How do you cover a greasy helix that has charges scattered along its edges? That is the problem posed by this site on a peptidase from Enterobacterales, where leucines, alanines and tyrosines lie beside arginines, acidic side chains and loops with exposed backbone.

The target sequence, which may be a single domain of the protein: MSLSACTTKPPPAPNVRYQENLKTKCAAQLPRLTGTTGRDAAELLIIYLDIYGQCAARHNQLIDEINLRENLLNGKN

The starting design, a three-helix minibinder of 69 residues: SEKEFEKLLESAKRLIASKDFREAPPKLIKLAIRIVRLLIESGFRMSPKAQRIIASYLNEFADMIEKLQ

The predicted pose of the binder on its target:
Amino acid sequence: MSLSACTTKPPPAPNVRYQENLKTKCAAQLPRLTGTTGRDAAELLIIYLDIYGQCAARHNQLIDEINLRENLLNGKN
Amino acid sequence: SEKEFEKLLESAKRLIASKDFREAPPKLIKLAIRIVRLLIESGFRMSPKAQRIIASYLNEFADMIEKLQ
Repeated sequence: MSLSACTTKPPPAPNVRYQENLKTKCAAQLPRLTGTTGRDAAELLIIYLDIYGQCAARHNQLIDEINLRENLLNGKN
Repeated sequence: SEKEFEKLLESAKRLIASKDFREAPPKLIKLAIRIVRLLIESGFRMSPKAQRIIASYLNEFADMIEKLQ
């Protein structure tokens, strides 16, 4: 039933639909170090931290919404 | 460019302490902190030995993130 997300957001219902940005997959492969300076290494670390933080937050929110829906549909299961 | 390096280190410290990252697995947090310490000790101009060590830790960090995703 919820296999396909609507690209338009209907305003009157509670926001129980999955938002489009929540269906974005996280980066599968991350860039690797190619420079030799501390700047290059620090910049790469920031990229990793930023990717992880944004992806983890999106994933956790999606999981919470899935669990909520499953609890409502299944009742006590 | 060295000024940029110090700005990037401060940004990394801030991100590690952020709410989004504080819930990361402990091994990932410890690795991020270790990389920051190595960068502070090595400075802007990394010796060839520091380059290899820091690259190795960065690769491990990326590998762990890729496995979590």

All structures and outcomes here are computed rather than measured, with each effect judged by comparing predicted interfaces. Every round makes one or two swaps in the binder, working from the best design so far.

## Round 1: Alanine in the first helix

The swap p.Ala12Ile enlarges a residue that only grazes the target's Leu45, Ile46 and Leu49. Predicted affinity is about the same, so alanine stays. Isoleucine rests against target Ala42, Leu45 and Ile46, but contacts lost by binder Phe5 and Leu39 may offset that gain.

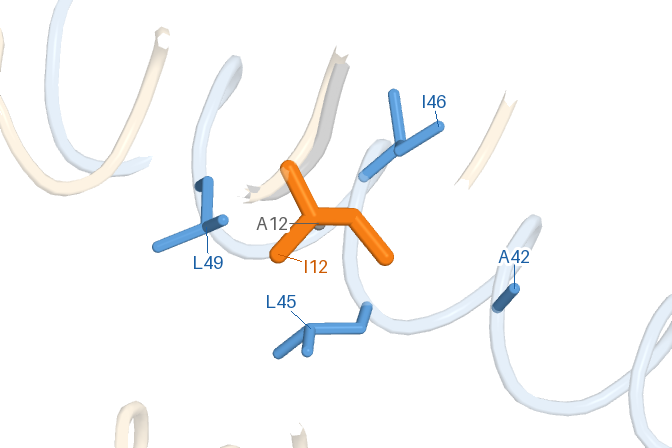
The swap p.Ala12Ile, with the old side chain gray, the new one orange, and target Ala42, Leu45, Ile46 and Leu49 blue. Only one of the repeated predictions is pictured each time, with dashes for its possible hydrogen bonds; the text counts only contacts that most of the models share.

## Round 2: The neighboring serine

Next door, p.Ser11Leu replaces a serine at the fringe of target Ile46. The swap is predicted to be tolerated, without benefit, and is not kept. Leucine makes fuller contact with Ile46, perhaps too near the rim to matter.

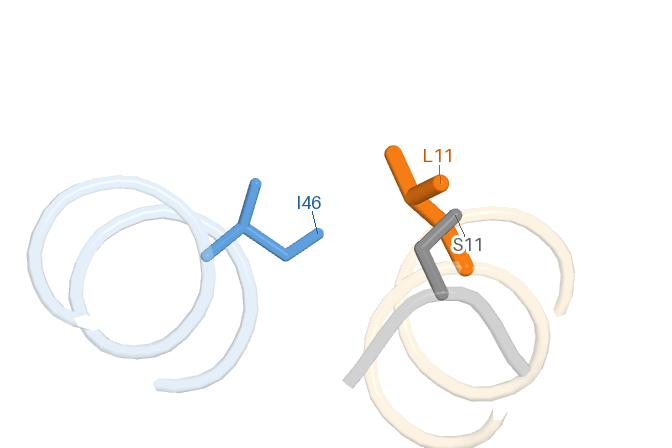
The swap p.Ser11Leu beside target Ile46.

## Round 3: Methionine and glutamate

Here p.Met46Leu changes a loop residue lying against target Thr36, Thr37, Gly38 and Ala41. Alongside it, p.Glu66Asp shortens a third-helix glutamate that touches target Leu30, hydrogen-bonds to its backbone and forms a salt bridge with Arg32.

The pair is predicted to weaken binding and is dropped. Leucine retains only Thr37 and Gly38, while aspartate loses both polar links. Shorter reach is a plausible cause, though the swaps cannot be judged separately.

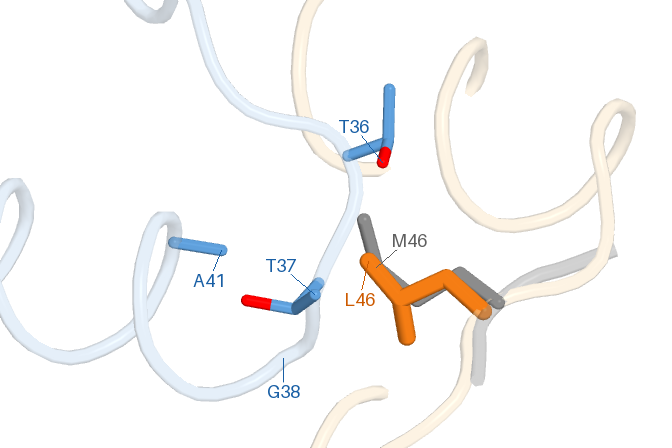
The swap p.Met46Leu with target Thr36, Thr37, Gly38 and Ala41.

## Round 4: Two helices at once

This round combines p.Ile35Met, at a second-helix contact with target Leu45, and p.Ala62Trp, where the third helix meets target Leu30, Arg32 and Tyr48. Predicted affinity is far lower, and both are discarded. The binder can no longer be placed reliably, so its new contacts are unknown. Tryptophan may overfill the alanine's space, but methionine could also contribute.

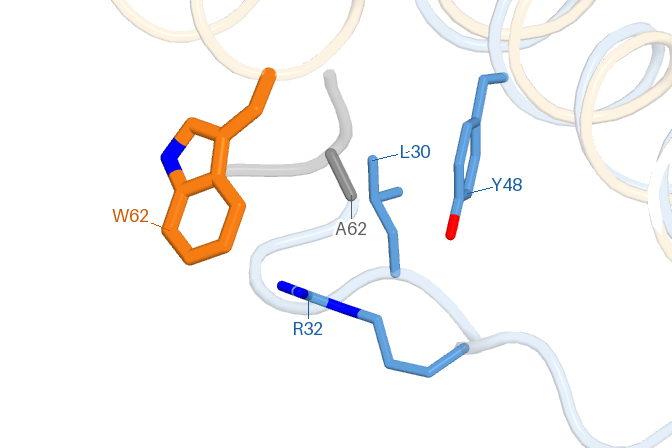
The p.Ala62Trp variant laid onto the earlier design's pose, with target Leu30, Arg32 and Tyr48.

## Round 5: Histidine at position 66

On its own, p.Glu66His replaces the glutamate that links to target Arg32 and the Leu30 backbone. The predicted effect is negative, so glutamate remains. Histidine merely brushes target Ala28 and Leu30, making neither link. Together with round 3, this suggests that the position needs both negative charge and length.

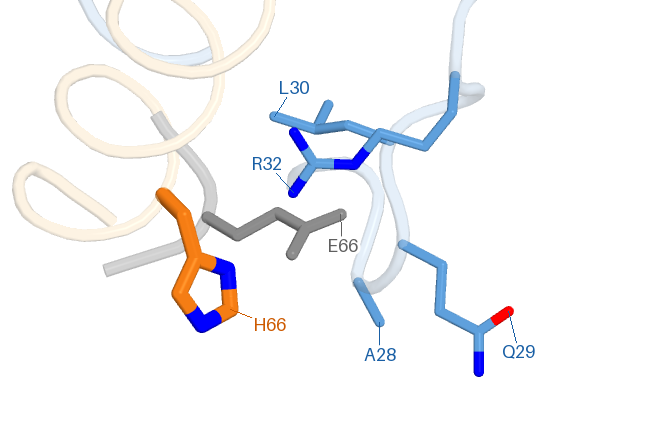
The swap p.Glu66His near target Ala28, Gln29, Leu30 and Arg32.

## Round 6: A ring in the loop

With p.Phe44Tyr, a hydroxyl is added to a loop residue that touches target Thr37 and Arg39 and shares a backbone hydrogen bond with Gly38. Affinity is expected to stay level, and the swap is left behind. Tyrosine preserves those interactions, and its hydroxyl appears to find no partner.

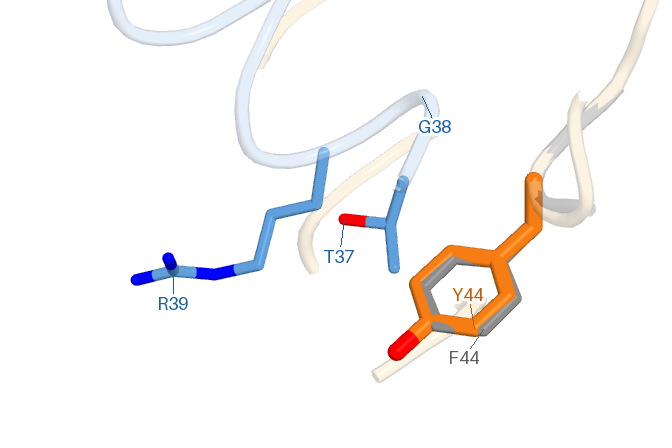
The swap p.Phe44Tyr beside target Thr37, Gly38 and Arg39.

## Round 7: Moving a branch

In the second helix, p.Leu28Ile reshapes a side chain resting on target Tyr52. This is expected to reduce affinity, so leucine stays. Isoleucine still meets Tyr52, but contacts shift elsewhere, with binder Asp20 leaving target Gly53 and binder Gln69 leaving target Cys55. Branching closer to the backbone may alter how the binder sits.

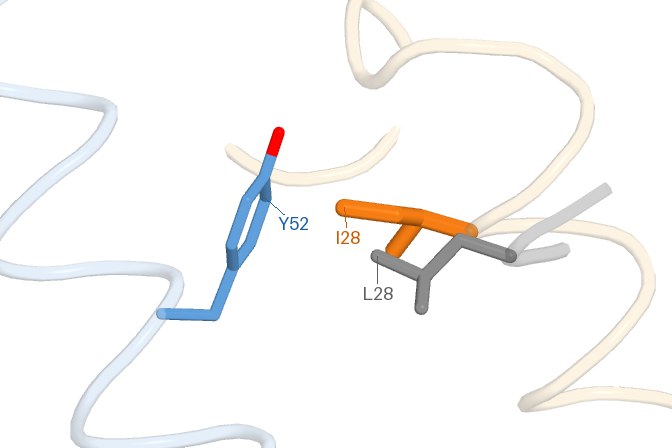
The swap p.Leu28Ile against target Tyr52.

## Round 8: Glycine and phenylalanine

The swap p.Gly43Pro stiffens a loop position just within reach of target Gly38, while p.Phe61Ile removes a third-helix ring touching target Leu45, Tyr48 and Leu49. Together they are predicted to be tolerated, but neither is adopted. Proline remains marginal to the interface, and isoleucine keeps only Tyr48. The contacts do not explain why the thinner packing costs so little.

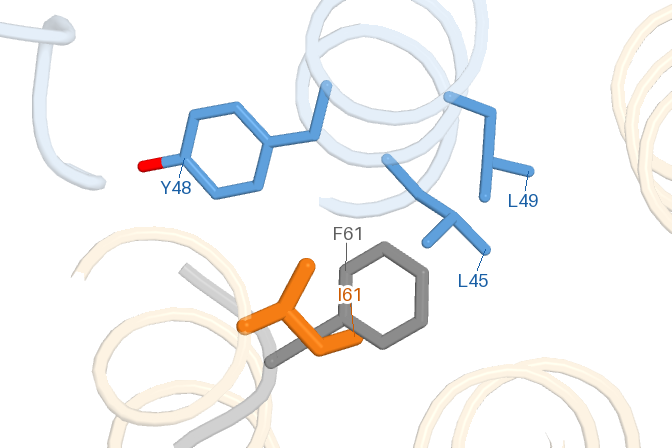
The swap p.Phe61Ile with target Leu45, Tyr48 and Leu49.

## Round 9: Valine in the second helix

Next, p.Val36Leu lengthens a side chain that skims target Leu45. The predicted effect is neutral, and valine is retained. Leucine also makes only glancing contact, so its extra carbon probably buries little of the target.

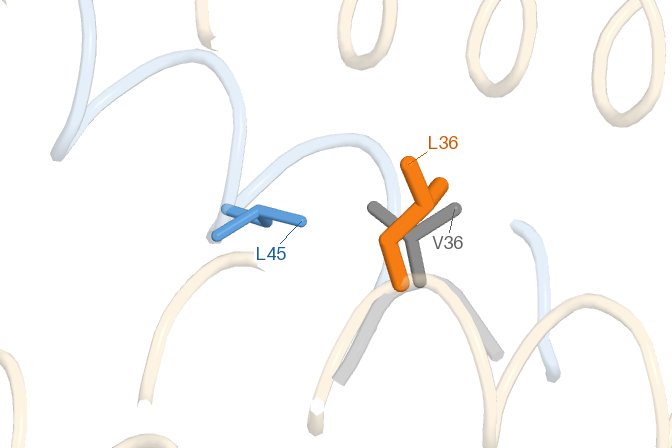
The swap p.Val36Leu near target Leu45.

## Round 10: Aspartate in the third helix

The swap p.Asp63Ser removes an acid that forms a salt bridge with target Arg32. Predicted affinity hardly moves, and the design stays as it was. Serine scarcely reaches the arginine, but binder Glu66 still pairs with it, which may make this bridge dispensable.

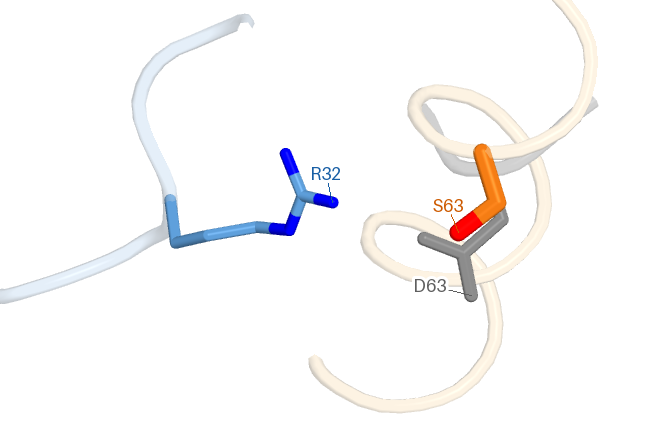
The swap p.Asp63Ser beside target Arg32.

## Round 11: Histidine at position 43

Now p.Gly43His gives a side chain to the loop glycine at the edge of target Gly38. The swap is predicted to strengthen binding, and this becomes the best design so far.

Histidine itself makes little contact. Meanwhile, binder Phe44 stops leaning on target Thr37 and Arg39, and binder Phe5 also leaves Arg39. A change in the loop's preferred shape is possible, but the contacts do not explain the gain.

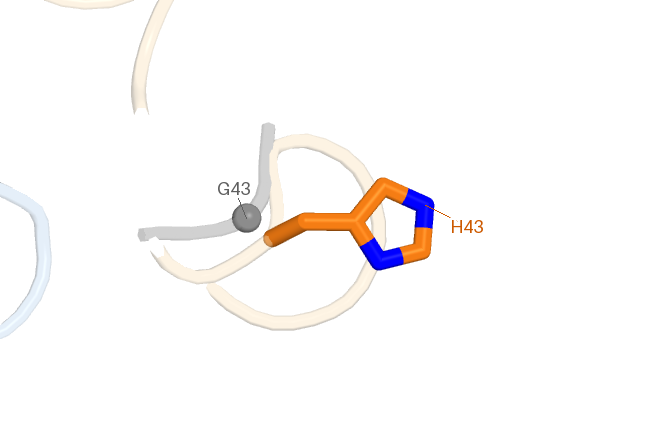
The swap p.Gly43His, with no target residue close enough to be drawn.

## Round 12: Tyrosine at position 61

With p.Phe61Tyr, the ring facing target Leu45, Tyr48 and Leu49 gains a hydroxyl. This is predicted to be severely damaging and is rejected. Tyrosine keeps Tyr48 and Leu49 but loses Leu45. Isoleucine lost that contact too in round 8, with no net penalty, so a likelier cause is a polar group caught in greasy surroundings in this particular design.

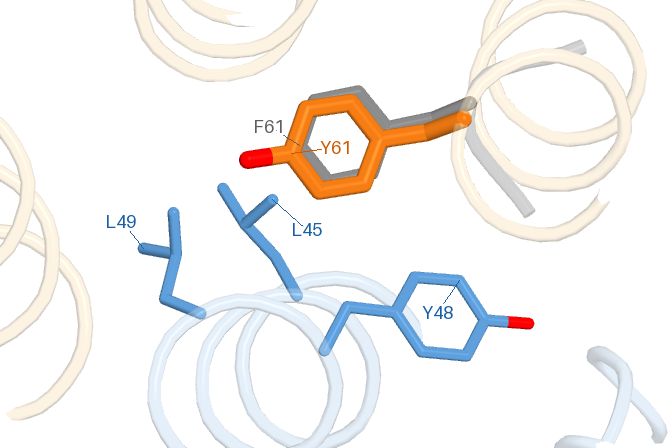
The swap p.Phe61Tyr among target Leu45, Tyr48 and Leu49.

## Round 13: The C-terminus

The swap p.Gln69Val alters the binder's terminal residue, which lies against target Cys26 and Cys55. Predicted affinity is lower, so glutamine stays. Valine touches only Cys26 and may be too short to cover this patch.

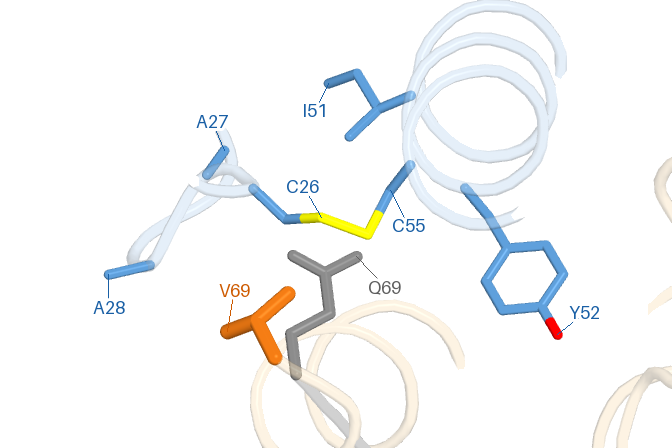
The swap p.Gln69Val with target Cys26, Ala27, Ala28, Ile51, Tyr52 and Cys55.

## Round 14: Positions 15 and 44

Here p.Leu15Tyr changes a first-helix contact with target Ile46 and Leu49, and p.Phe44Asp replaces a residue now linked to the target only by its backbone bond to Gly38. No net change in affinity is predicted, and the pair is set aside.

Tyrosine keeps the leucine's contacts and hydrogen-bonds to target Asp50. Aspartate adds hydrogen bonds to the backbone of target Gly38 and Arg39, plus a salt bridge with Arg39. The cost of stripping water from these groups may cancel the gains, or the swaps may offset each other.

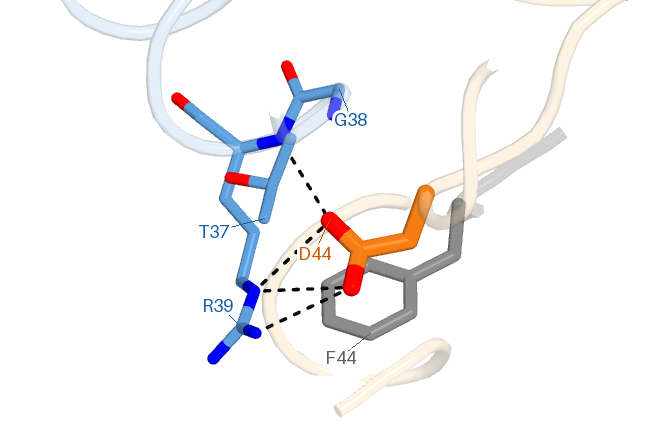
The swap p.Phe44Asp beside target Thr37, Gly38 and Arg39.

## Round 15: Positions 44 and 65

The swap p.Phe44Asp returns at the backbone link to target Gly38, now with p.Ile65Tyr, where the third helix touches target Leu30, Tyr48 and Tyr52. The combination is expected to enhance affinity, and both swaps join His43 in the best design so far.

Aspartate again engages Gly38 and Arg39 at the start of the target helix, where free backbone NH groups suit an acid. Tyrosine gives up Tyr48, touches target Ala27, Leu30, Ile51 and Tyr52, and hydrogen-bonds to the Ala27 backbone. Round 14 hints that this tyrosine matters, but neither swap is tested alone.

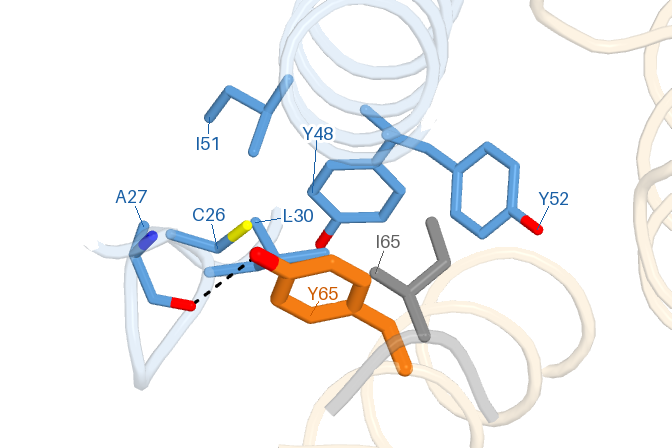
The swap p.Ile65Tyr with target Cys26, Ala27, Leu30, Tyr48, Ile51 and Tyr52.

## Round 16: Positions 8 and 61

In the first helix, p.Leu8Lys replaces a leucine touching target Arg39, Ala42, Glu43 and Ile46. It comes with p.Phe61Tyr, at a ring now contacting target Tyr48 and Leu49. The predicted effect is roughly neutral, and neither is kept.

Lysine loses Ala42 but forms a salt bridge with Glu43, while tyrosine meets target Leu30 and Tyr48. The contrast with round 12 could reflect compensation by lysine, or different surroundings for the hydroxyl after round 15.

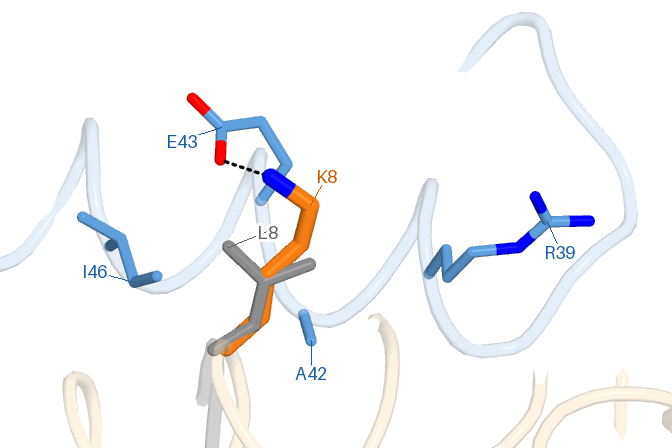
The swap p.Leu8Lys with target Arg39, Ala42, Glu43 and Ile46.

## Round 17: Arginine at position 15

The swap p.Leu15Arg puts a charge where leucine meets target Ile46 and Leu49. It is predicted to be tolerated without advantage, so leucine remains. Arginine preserves both contacts and adds a salt bridge with target Asp50, possibly too exposed to water to contribute much.

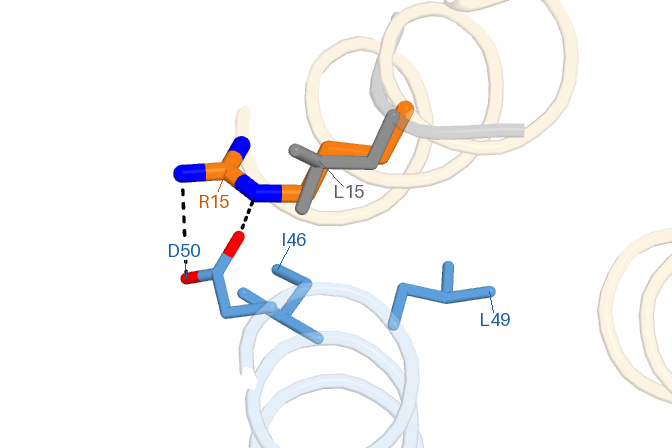
The swap p.Leu15Arg beside target Ile46, Leu49 and Asp50.

## What the predictions favor

The best design overall carries p.Gly43His, p.Phe44Asp and p.Ile65Tyr: SEKEFEKLLESAKRLIASKDFREAPPKLIKLAIRIVRLLIESHDRMSPKAQRIIASYLNEFADMYEKLQ

Its interface is confidently modelled, and its predicted affinity is far higher than that of the starting design.

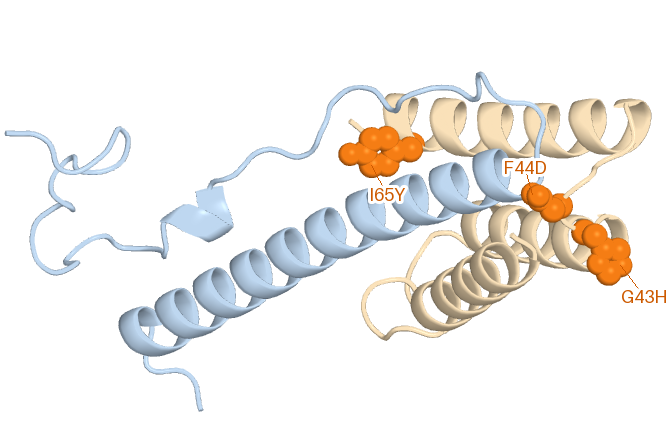
The final complex, with the target pale blue, the binder pale orange and the changed side chains as orange spheres.

The predictions favor a hydrophobic face along the target helix, supplied here by binder Leu8, Leu15, Phe21, Leu28, Ile35, Leu39, Leu58 and Phe61. Around it, they favor polar groups that reach target backbone: Glu66, which also pairs with target Arg32, and the combination of Asp44 and Tyr65. They also prefer histidine to glycine at binder position 43, for unclear reasons, and glutamine to valine at 69.

Extra grease at binder positions 11, 12 and 36 brings no predicted gain, nor do new bonds to target Asp50. The predictions argue against isoleucine at 28 and histidine at 66, and they make a hydroxyl at 61 a risk that depends on context. With less certainty, since the evidence comes from paired swaps, they favor keeping a long methionine at 46 and avoiding bulk at 62.